# Nanobody side chains at the surface of AlpA

The target was AlpA, a phage transcriptional regulator from Ralstonia solanacearum.

Target sequence: MADRTVVTMLKRPEVAKRSARGQSTIHADIARGLFVRPVKVGAKSSAWPDFEVDAIINARIAGKTDDEIRVLVAKLEAARAKAA

Starting nanobody, numbered sequentially like the target: QVQLVESGGGLVQAGGSLRLSCAASGFTGDIVATWWYRQAPGKEREWVAAILGDGGFTWYADSVKGRFTISRDNAKNTVYLQMNSLKPEDTAVYYCNVIERDSSGRFYSYWGQGTQVTVSA

Structure prediction before any mutation:
Amino acid sequence: MADRTVVTMLKRPEVAKRSARGQSTIHADIARGLFVRPVKVGAKSSAWPDFEVDAIINARIAGKTDDEIRVLVAKLEAARAKAA
Amino acid sequence: QVQLVESGGGLVQAGGSLRLSCAASGFTGDIVATWWYRQAPGKEREWVAAILGDGGFTWYADSVKGRFTISRDNAKNTVYLQMNSLKPEDTAVYYCNVIERDSSGRFYSYWGQGTQVTVSA
């Protein structure tokens, strides 16, 4: 039997802290396809799944190029949709 | 019921090889990513390697790059960690972590019980 938890949803300040990036840089990275868009978690509230944030950070530490990061970002966002 | 079974750990001499397996069963949603972590006594848990659920993206911590290879067998729904050129510093309990997306779009994180790897000098 596997231990199960709900994935933690991170607010923008926590994403900035983990990534060592300013909050305005996160917006720019999203526009360039280098970071995933947040998901809406309330009427005026958005957040990021923690595993996606960590995946992107770890890919950069592992030396992935910007083009490889764009592929990762696209795959992570696609995984949010229901399977066909 | 969901199960993750890690296996393949054991005692090996430095320079040797082991292949760890993370066999997943009972999932009703999509497996989005699989991660390997390890934890040595007295240390914090450390990320080792990752593979996306489609197998199309892999990445590694610097400490294992070039020595460890993560792969996926879709037919068996199993992720492997091939560990070559093992060092005493690789001694740890190795954990598999699977991320599932269910039919409602919710993400869940699942951890196995771990498998011990011991590398003797």

All structures and effects on binding described here came from a structure prediction model, not from laboratory experiments.

## The binding loops and the target's helices

The first variant changed the binder's arginine 101 to leucine and arginine 106 to glutamine, both in CDR3. It performed about the same in silico. Leu101 traded hydrogen bonds to the target backbone at Ala79 through Ala81 for packing against Arg80 and Ala83, while Gln106 only grazed target Val6. Those hydrogen bonds therefore seemed dispensable. Like every variant that brought no gain, this one was dropped, leaving the starting sequence as the best design so far.

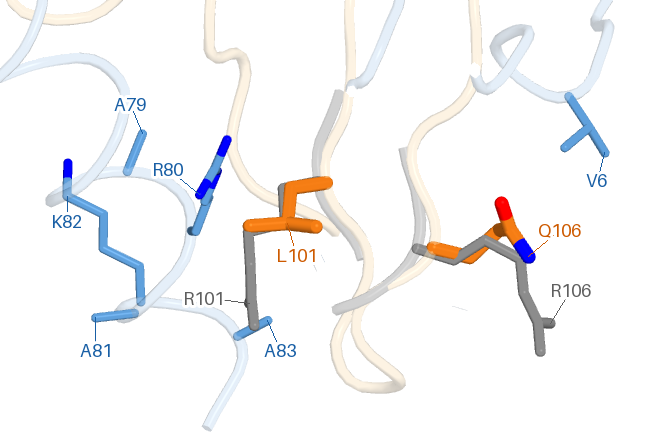
Arginine 101 to leucine and arginine 106 to glutamine near target Val6 and Ala79 through Ala83, with old side chains gray, new ones orange and target residues blue. The close-ups each come from a single predicted structure, whose polar contacts are dashed; the description keeps to bonds found in a majority of the models.

With phenylalanine 57 changed to histidine and tyrosine 108 to arginine, the binder was far less likely to bind, by the model. No reliable pose emerged. Phe57 in CDR2 had rested on target Lys64, Glu68, Val71 and Leu72, and Tyr108 in CDR3 on Arg4 and Val6. Histidine is more polar than phenylalanine, and arginine could repel Arg4, so either might have been responsible.

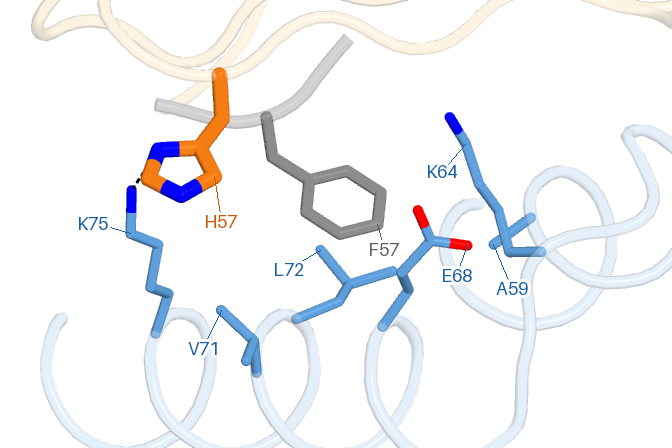
Phenylalanine 57 to histidine, with target Lys64, Glu68, Val71 and Leu72.

Aspartate 30 to asparagine, paired with phenylalanine 57 to tryptophan, was expected to hurt. Asn30 in CDR1 merely brushed target Ala79. Trp57 reached target Lys75 but left Lys64, and the neighboring binder residue Thr58 lost its backbone hydrogen bond to Lys64. The larger ring may have unsettled the loop.

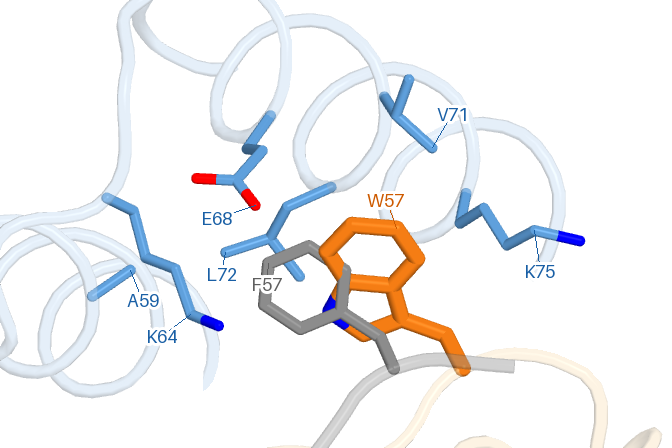
Phenylalanine 57 to tryptophan, with target Lys64, Glu68, Val71, Leu72 and Lys75.

The variant carrying valine 32 to tyrosine and tryptophan 35 to asparagine underperformed in silico. Tyr32 kept valine's contacts with target Phe51 and Ala79 and added hydrogen bonds to Glu52 and the Leu76 backbone. Asn35, however, lost tryptophan's packing on target Ala55. Removing a broad nonpolar surface may have cost more than the new bonds returned.

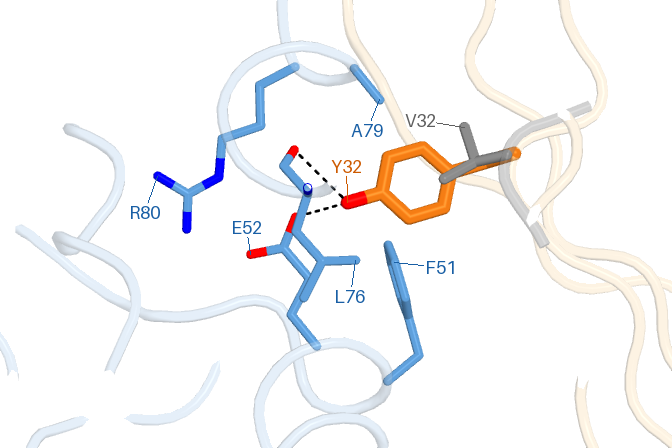
Valine 32 to tyrosine, with target Phe51, Glu52, Leu76 and Ala79.

## CDR3 and CDR2 on either side of the interface

Changing isoleucine 99 to threonine and phenylalanine 107 to glutamine was expected to hurt severely. The model could not place the binder with confidence. Both original CDR3 side chains had covered target Val7 and Phe51, with Phe107 also touching Pro49 and Arg80. Polar replacements were probably a poor match for this largely hydrophobic patch.

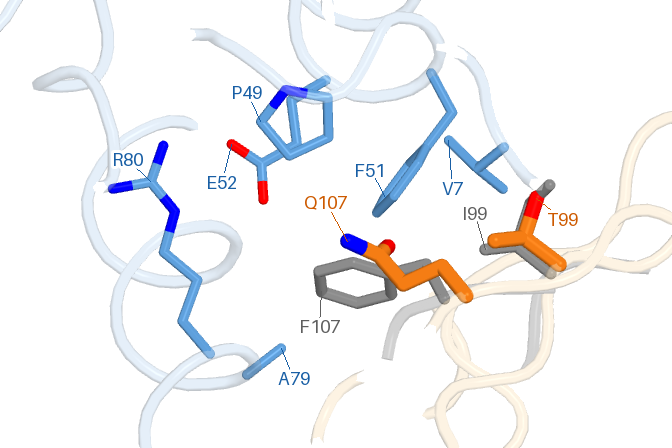
Isoleucine 99 to threonine and phenylalanine 107 to glutamine, with target Val7, Pro49 and Phe51.

Tryptophan 59 to phenylalanine, together with arginine 101 to serine, made binding less likely, by the model. Phe59 in CDR2 lacked the ring NH needed to hydrogen-bond to the target's Ala55 backbone, and it no longer reached Leu72. Ser101 retained only a faint contact with target Ala79. The salt bridge from binder Asp54 to target Lys75 also disappeared, suggesting a looser fit of CDR2.

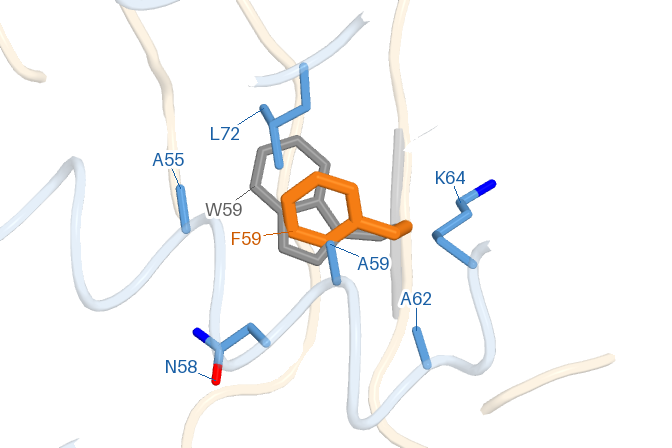
Tryptophan 59 to phenylalanine, with target Ala55, Asn58, Ala59 and Leu72.

Phenylalanine 57 to tryptophan returned alongside tyrosine 110 to lysine, and the pair underperformed in silico. Trp57 lay on target Val71, Leu72 and Lys75, away from Lys64 and Glu68. In CDR3, Lys110 hydrogen-bonded to the target's Asp3 backbone but gave up packing on Ala2. A new salt bridge from binder Glu100 to target Arg4 evidently did not offset the losses.

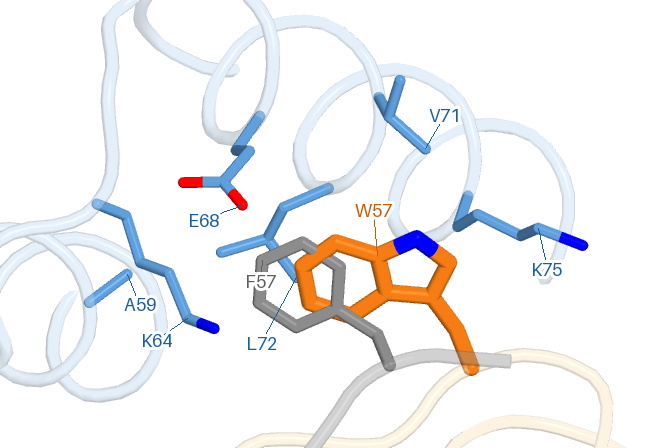
Phenylalanine 57 to tryptophan, with target Val71, Leu72 and Lys75.

Next came isoleucine 99 to serine and serine 109 to proline, which left the binder much less likely to bind, by the model. Its placement became uncertain. Ser109 had paired backbone to backbone with target Thr5, as neighboring strands do in a sheet. Proline has no backbone NH and could have disrupted that pairing, while serine at 99 offered little to cover target Val7 and Phe51.

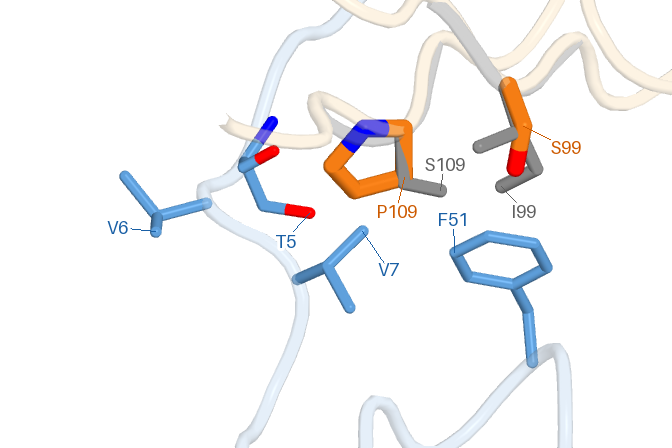
Isoleucine 99 to serine and serine 109 to proline, overlaid on the earlier pose near target Thr5, Val7 and Phe51.

Phenylalanine 107 to isoleucine with tyrosine 108 to asparagine underperformed badly in silico. No dependable complex was predicted. The original rings had covered target Val7, Pro49 and Phe51 from position 107, and Arg4 and Val6 from position 108. Isoleucine is still hydrophobic, so the difficulty may have been its shape, the shrinking of its neighbor, or both.

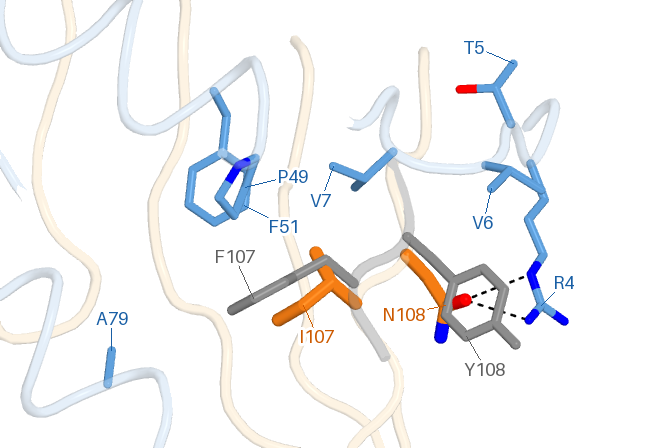
Phenylalanine 107 to isoleucine and tyrosine 108 to asparagine, with target Arg4, Val6, Val7, Pro49 and Phe51.

In CDR2, phenylalanine 57 to leucine and tryptophan 59 to phenylalanine were expected to do great harm. Leu57 touched only target Lys75, and Phe59 only Leu72. The grip on target Ala55, Asn58 and Ala59 was gone, as was the salt bridge to Lys75. Shrinking both side chains apparently let the loop slip from its seat.

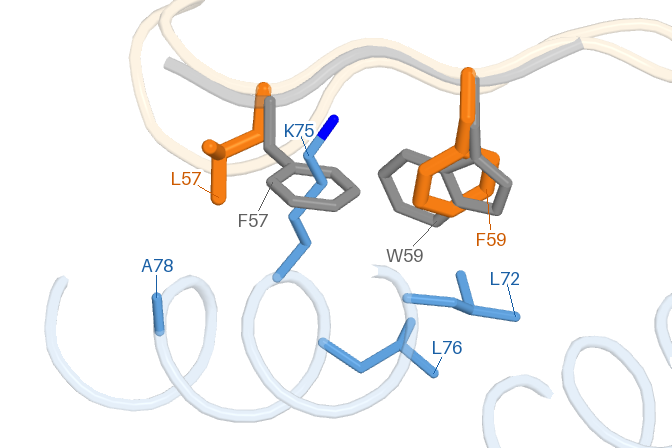
Phenylalanine 57 to leucine and tryptophan 59 to phenylalanine near target Leu72 and Lys75, with the old binder overlaid on the new pose.

## Around target Phe51 and Leu72

Alanine 33 to isoleucine, combined with arginine 101 to leucine, outperformed the starting design in silico. Ala33 in CDR1 had made no lasting contact, whereas Ile33 packed against target Phe51. Leu101 only skimmed target Ala79 and Arg80, and binder Asp30 gained a salt bridge to target Lys82. Since Leu101 had appeared earlier without benefit, better coverage of Phe51 was a plausible explanation, though Ile33 was never tested alone. Both mutations entered the best design so far.

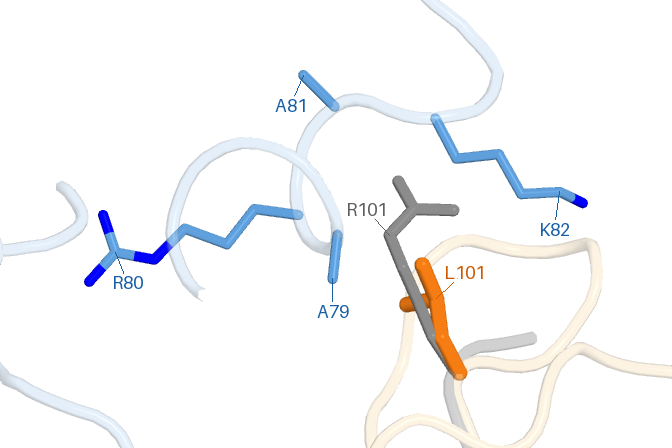
Arginine 101 to leucine, with target Ala79 through Lys82.

On that background, valine 32 to methionine and isoleucine 99 to valine were expected to make little difference. Met32 added contact with target Ala79, while the shorter Val99 lost Val7. Both still touched target Phe51, which suggested some tolerance for modest hydrophobic exchanges there. Neither was kept.

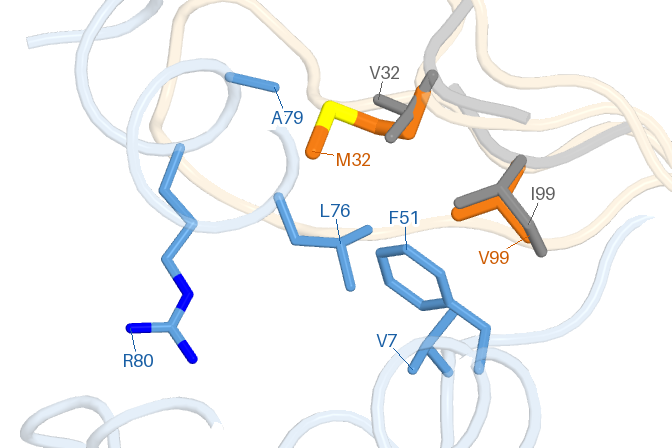
Valine 32 to methionine and isoleucine 99 to valine, with target Val7, Phe51 and Ala79.

Aspartate 30 to serine and phenylalanine 57 to tyrosine made the binder more likely to bind, by the model. Ser30 gave up the salt bridge to target Lys82. Tyr57 preserved the ring's packing on target Lys64, Glu68 and Leu72, also met Val71 and Lys75, and hydrogen-bonded to the Glu68 backbone. Its hydroxyl may have anchored a ring that already fitted, although the mutations were not separated. Both were carried into the best design so far.

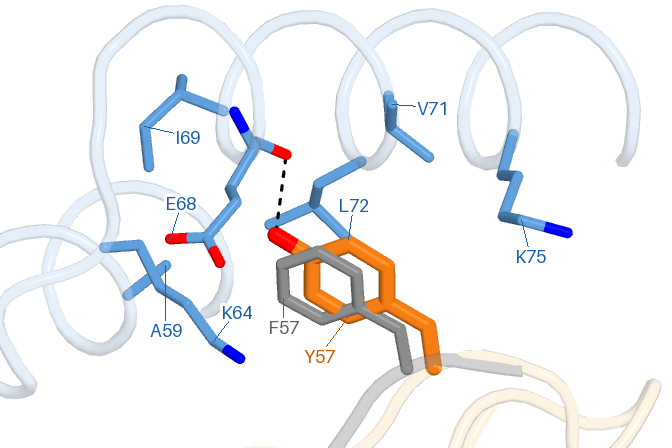
Phenylalanine 57 to tyrosine, with target Lys64, Glu68, Val71, Leu72 and Lys75.

Leucine 52 to methionine with phenylalanine 107 to alanine underperformed that design in silico. Met52 in CDR2 retained target Leu72 and Lys75 and added Leu76. Ala107 maintained backbone pairing with target Val7 but could not reach Pro49 or Phe51, and binder Ile99 lost contact with Val7. Backbone pairing apparently could not substitute for the ring's packing.

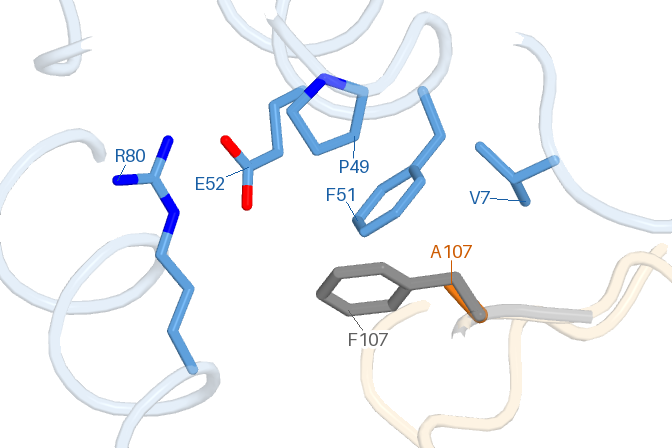
Phenylalanine 107 to alanine, with target Val7, Pro49 and Phe51.

Isoleucine 33 to arginine and tyrosine 57 to histidine were expected to hurt greatly. The model found no convincing arrangement. Arginine put a charge where isoleucine had met target Phe51, and histidine was probably too short to reproduce tyrosine's bond to the target's Glu68 backbone.

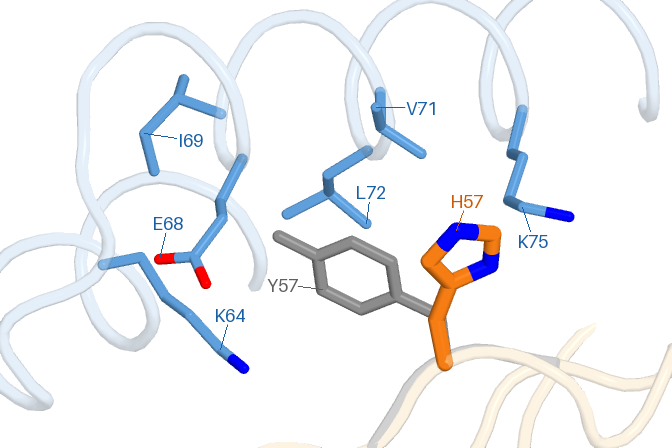
Tyrosine 57 to histidine, overlaid on the earlier pose near target Glu68, Val71 and Leu72.

Binding was far less likely, by the model, after isoleucine 99 became leucine and phenylalanine 107 became aspartate. The pose was again unresolved. Both positions had faced target Val7 and Phe51, where burying a carboxylate would be costly. Aspartate was thus the stronger suspect, but leucine's different branching could also have mattered.

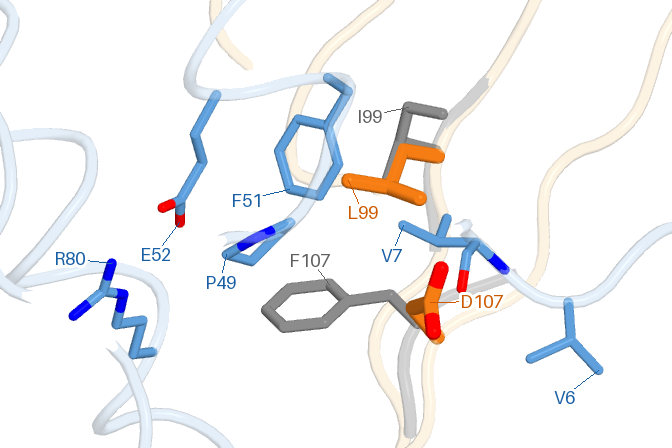
Isoleucine 99 to leucine and phenylalanine 107 to aspartate, overlaid on the earlier pose near target Val7, Pro49 and Phe51.

## The Glu68 helix and the N-terminal strand

Tyrosine 57 to methionine, with tyrosine 110 to arginine, underperformed in silico. Met57 still packed on target Lys64, Glu68 and Leu72 but lost the hydrogen bond, along with Val71 and Lys75. Arg110 placed a positive charge near target Arg4, and binder Trp111 lost its backbone pairing with Asp3. Reduced packing and repulsion could both have contributed.

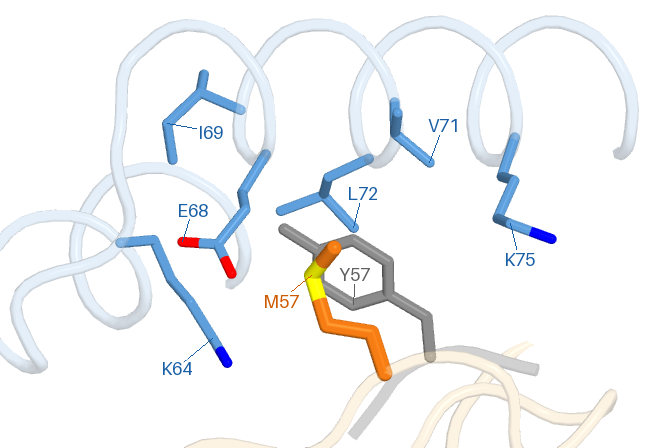
Tyrosine 57 to methionine, with target Lys64, Glu68, Val71, Leu72 and Lys75.

Tyrosine 57 to glycine, also with tyrosine 110 to arginine, was expected to hurt. Gly57 made no steady contact, and binder Trp59 lost its hydrogen bond to target Ala55. Arg110 bonded to the target's Ala2 backbone but still sat near the like charge of Arg4. The contacts did not explain why removing the side chain at 57 was less damaging than the histidine variants, whose accompanying mutations differed.

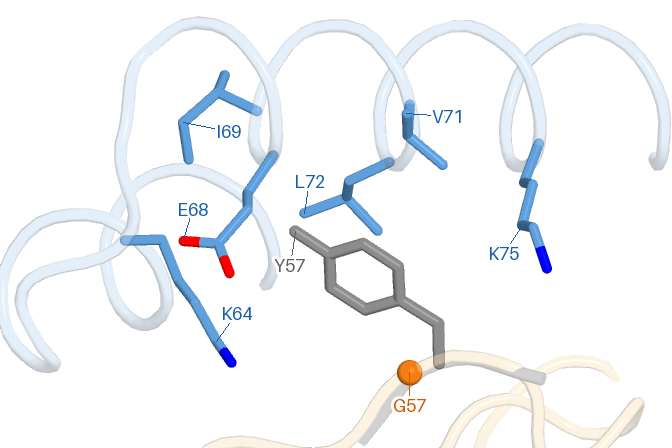
Tyrosine 57 to glycine, with target Lys64, Glu68, Val71, Leu72 and Lys75.

## What the target asked of a binder

The best design overall carried aspartate 30 to serine, alanine 33 to isoleucine, phenylalanine 57 to tyrosine and arginine 101 to leucine. It far outperformed the starting design in silico and had a confidently predicted interface.

Final sequence: QVQLVESGGGLVQAGGSLRLSCAASGFTGSIVITWWYRQAPGKEREWVAAILGDGGYTWYADSVKGRFTISRDNAKNTVYLQMNSLKPEDTAVYYCNVIELDSSGRFYSYWGQGTQVTVSA

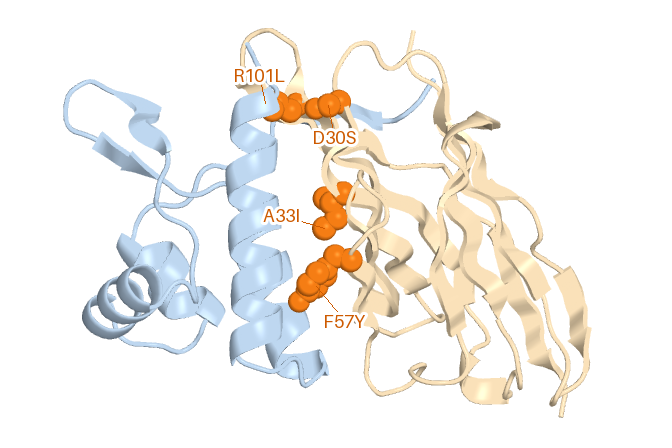
The final complex, with the target pale blue, the binder pale orange and side chains that differ from the start shown as orange spheres.

The predictions favored hydrophobic cover over target Val7, Pro49 and Phe51, supplied by binder Val32, Ile33, Ile99 and the ring of Phe107. Along the target's helices, they favored tyrosine at binder position 57 and tryptophan at 59, each combining broad packing with a hydrogen bond to the target backbone. Binder Trp35, Leu52 and the salt bridge from Asp54 to target Lys75 completed that face. Against the target's N-terminal strand, they favored intact backbone pairing through binder positions 107, 109 and 111, with tyrosines at 108 and 110.

Because mutations came in pairs, the warnings apply to combinations. The predictions disfavored variants with polar or charged side chains at binder positions 33, 99 or 107, proline at 109, positive charge beside target Arg4, smaller residues at 35 or 59, or anything tried at 57 other than phenylalanine and tyrosine. Charge at binder positions 30 and 101 appeared unnecessary, so the priority was well-fitted nonpolar surface supported by hydrogen bonds to the target backbone.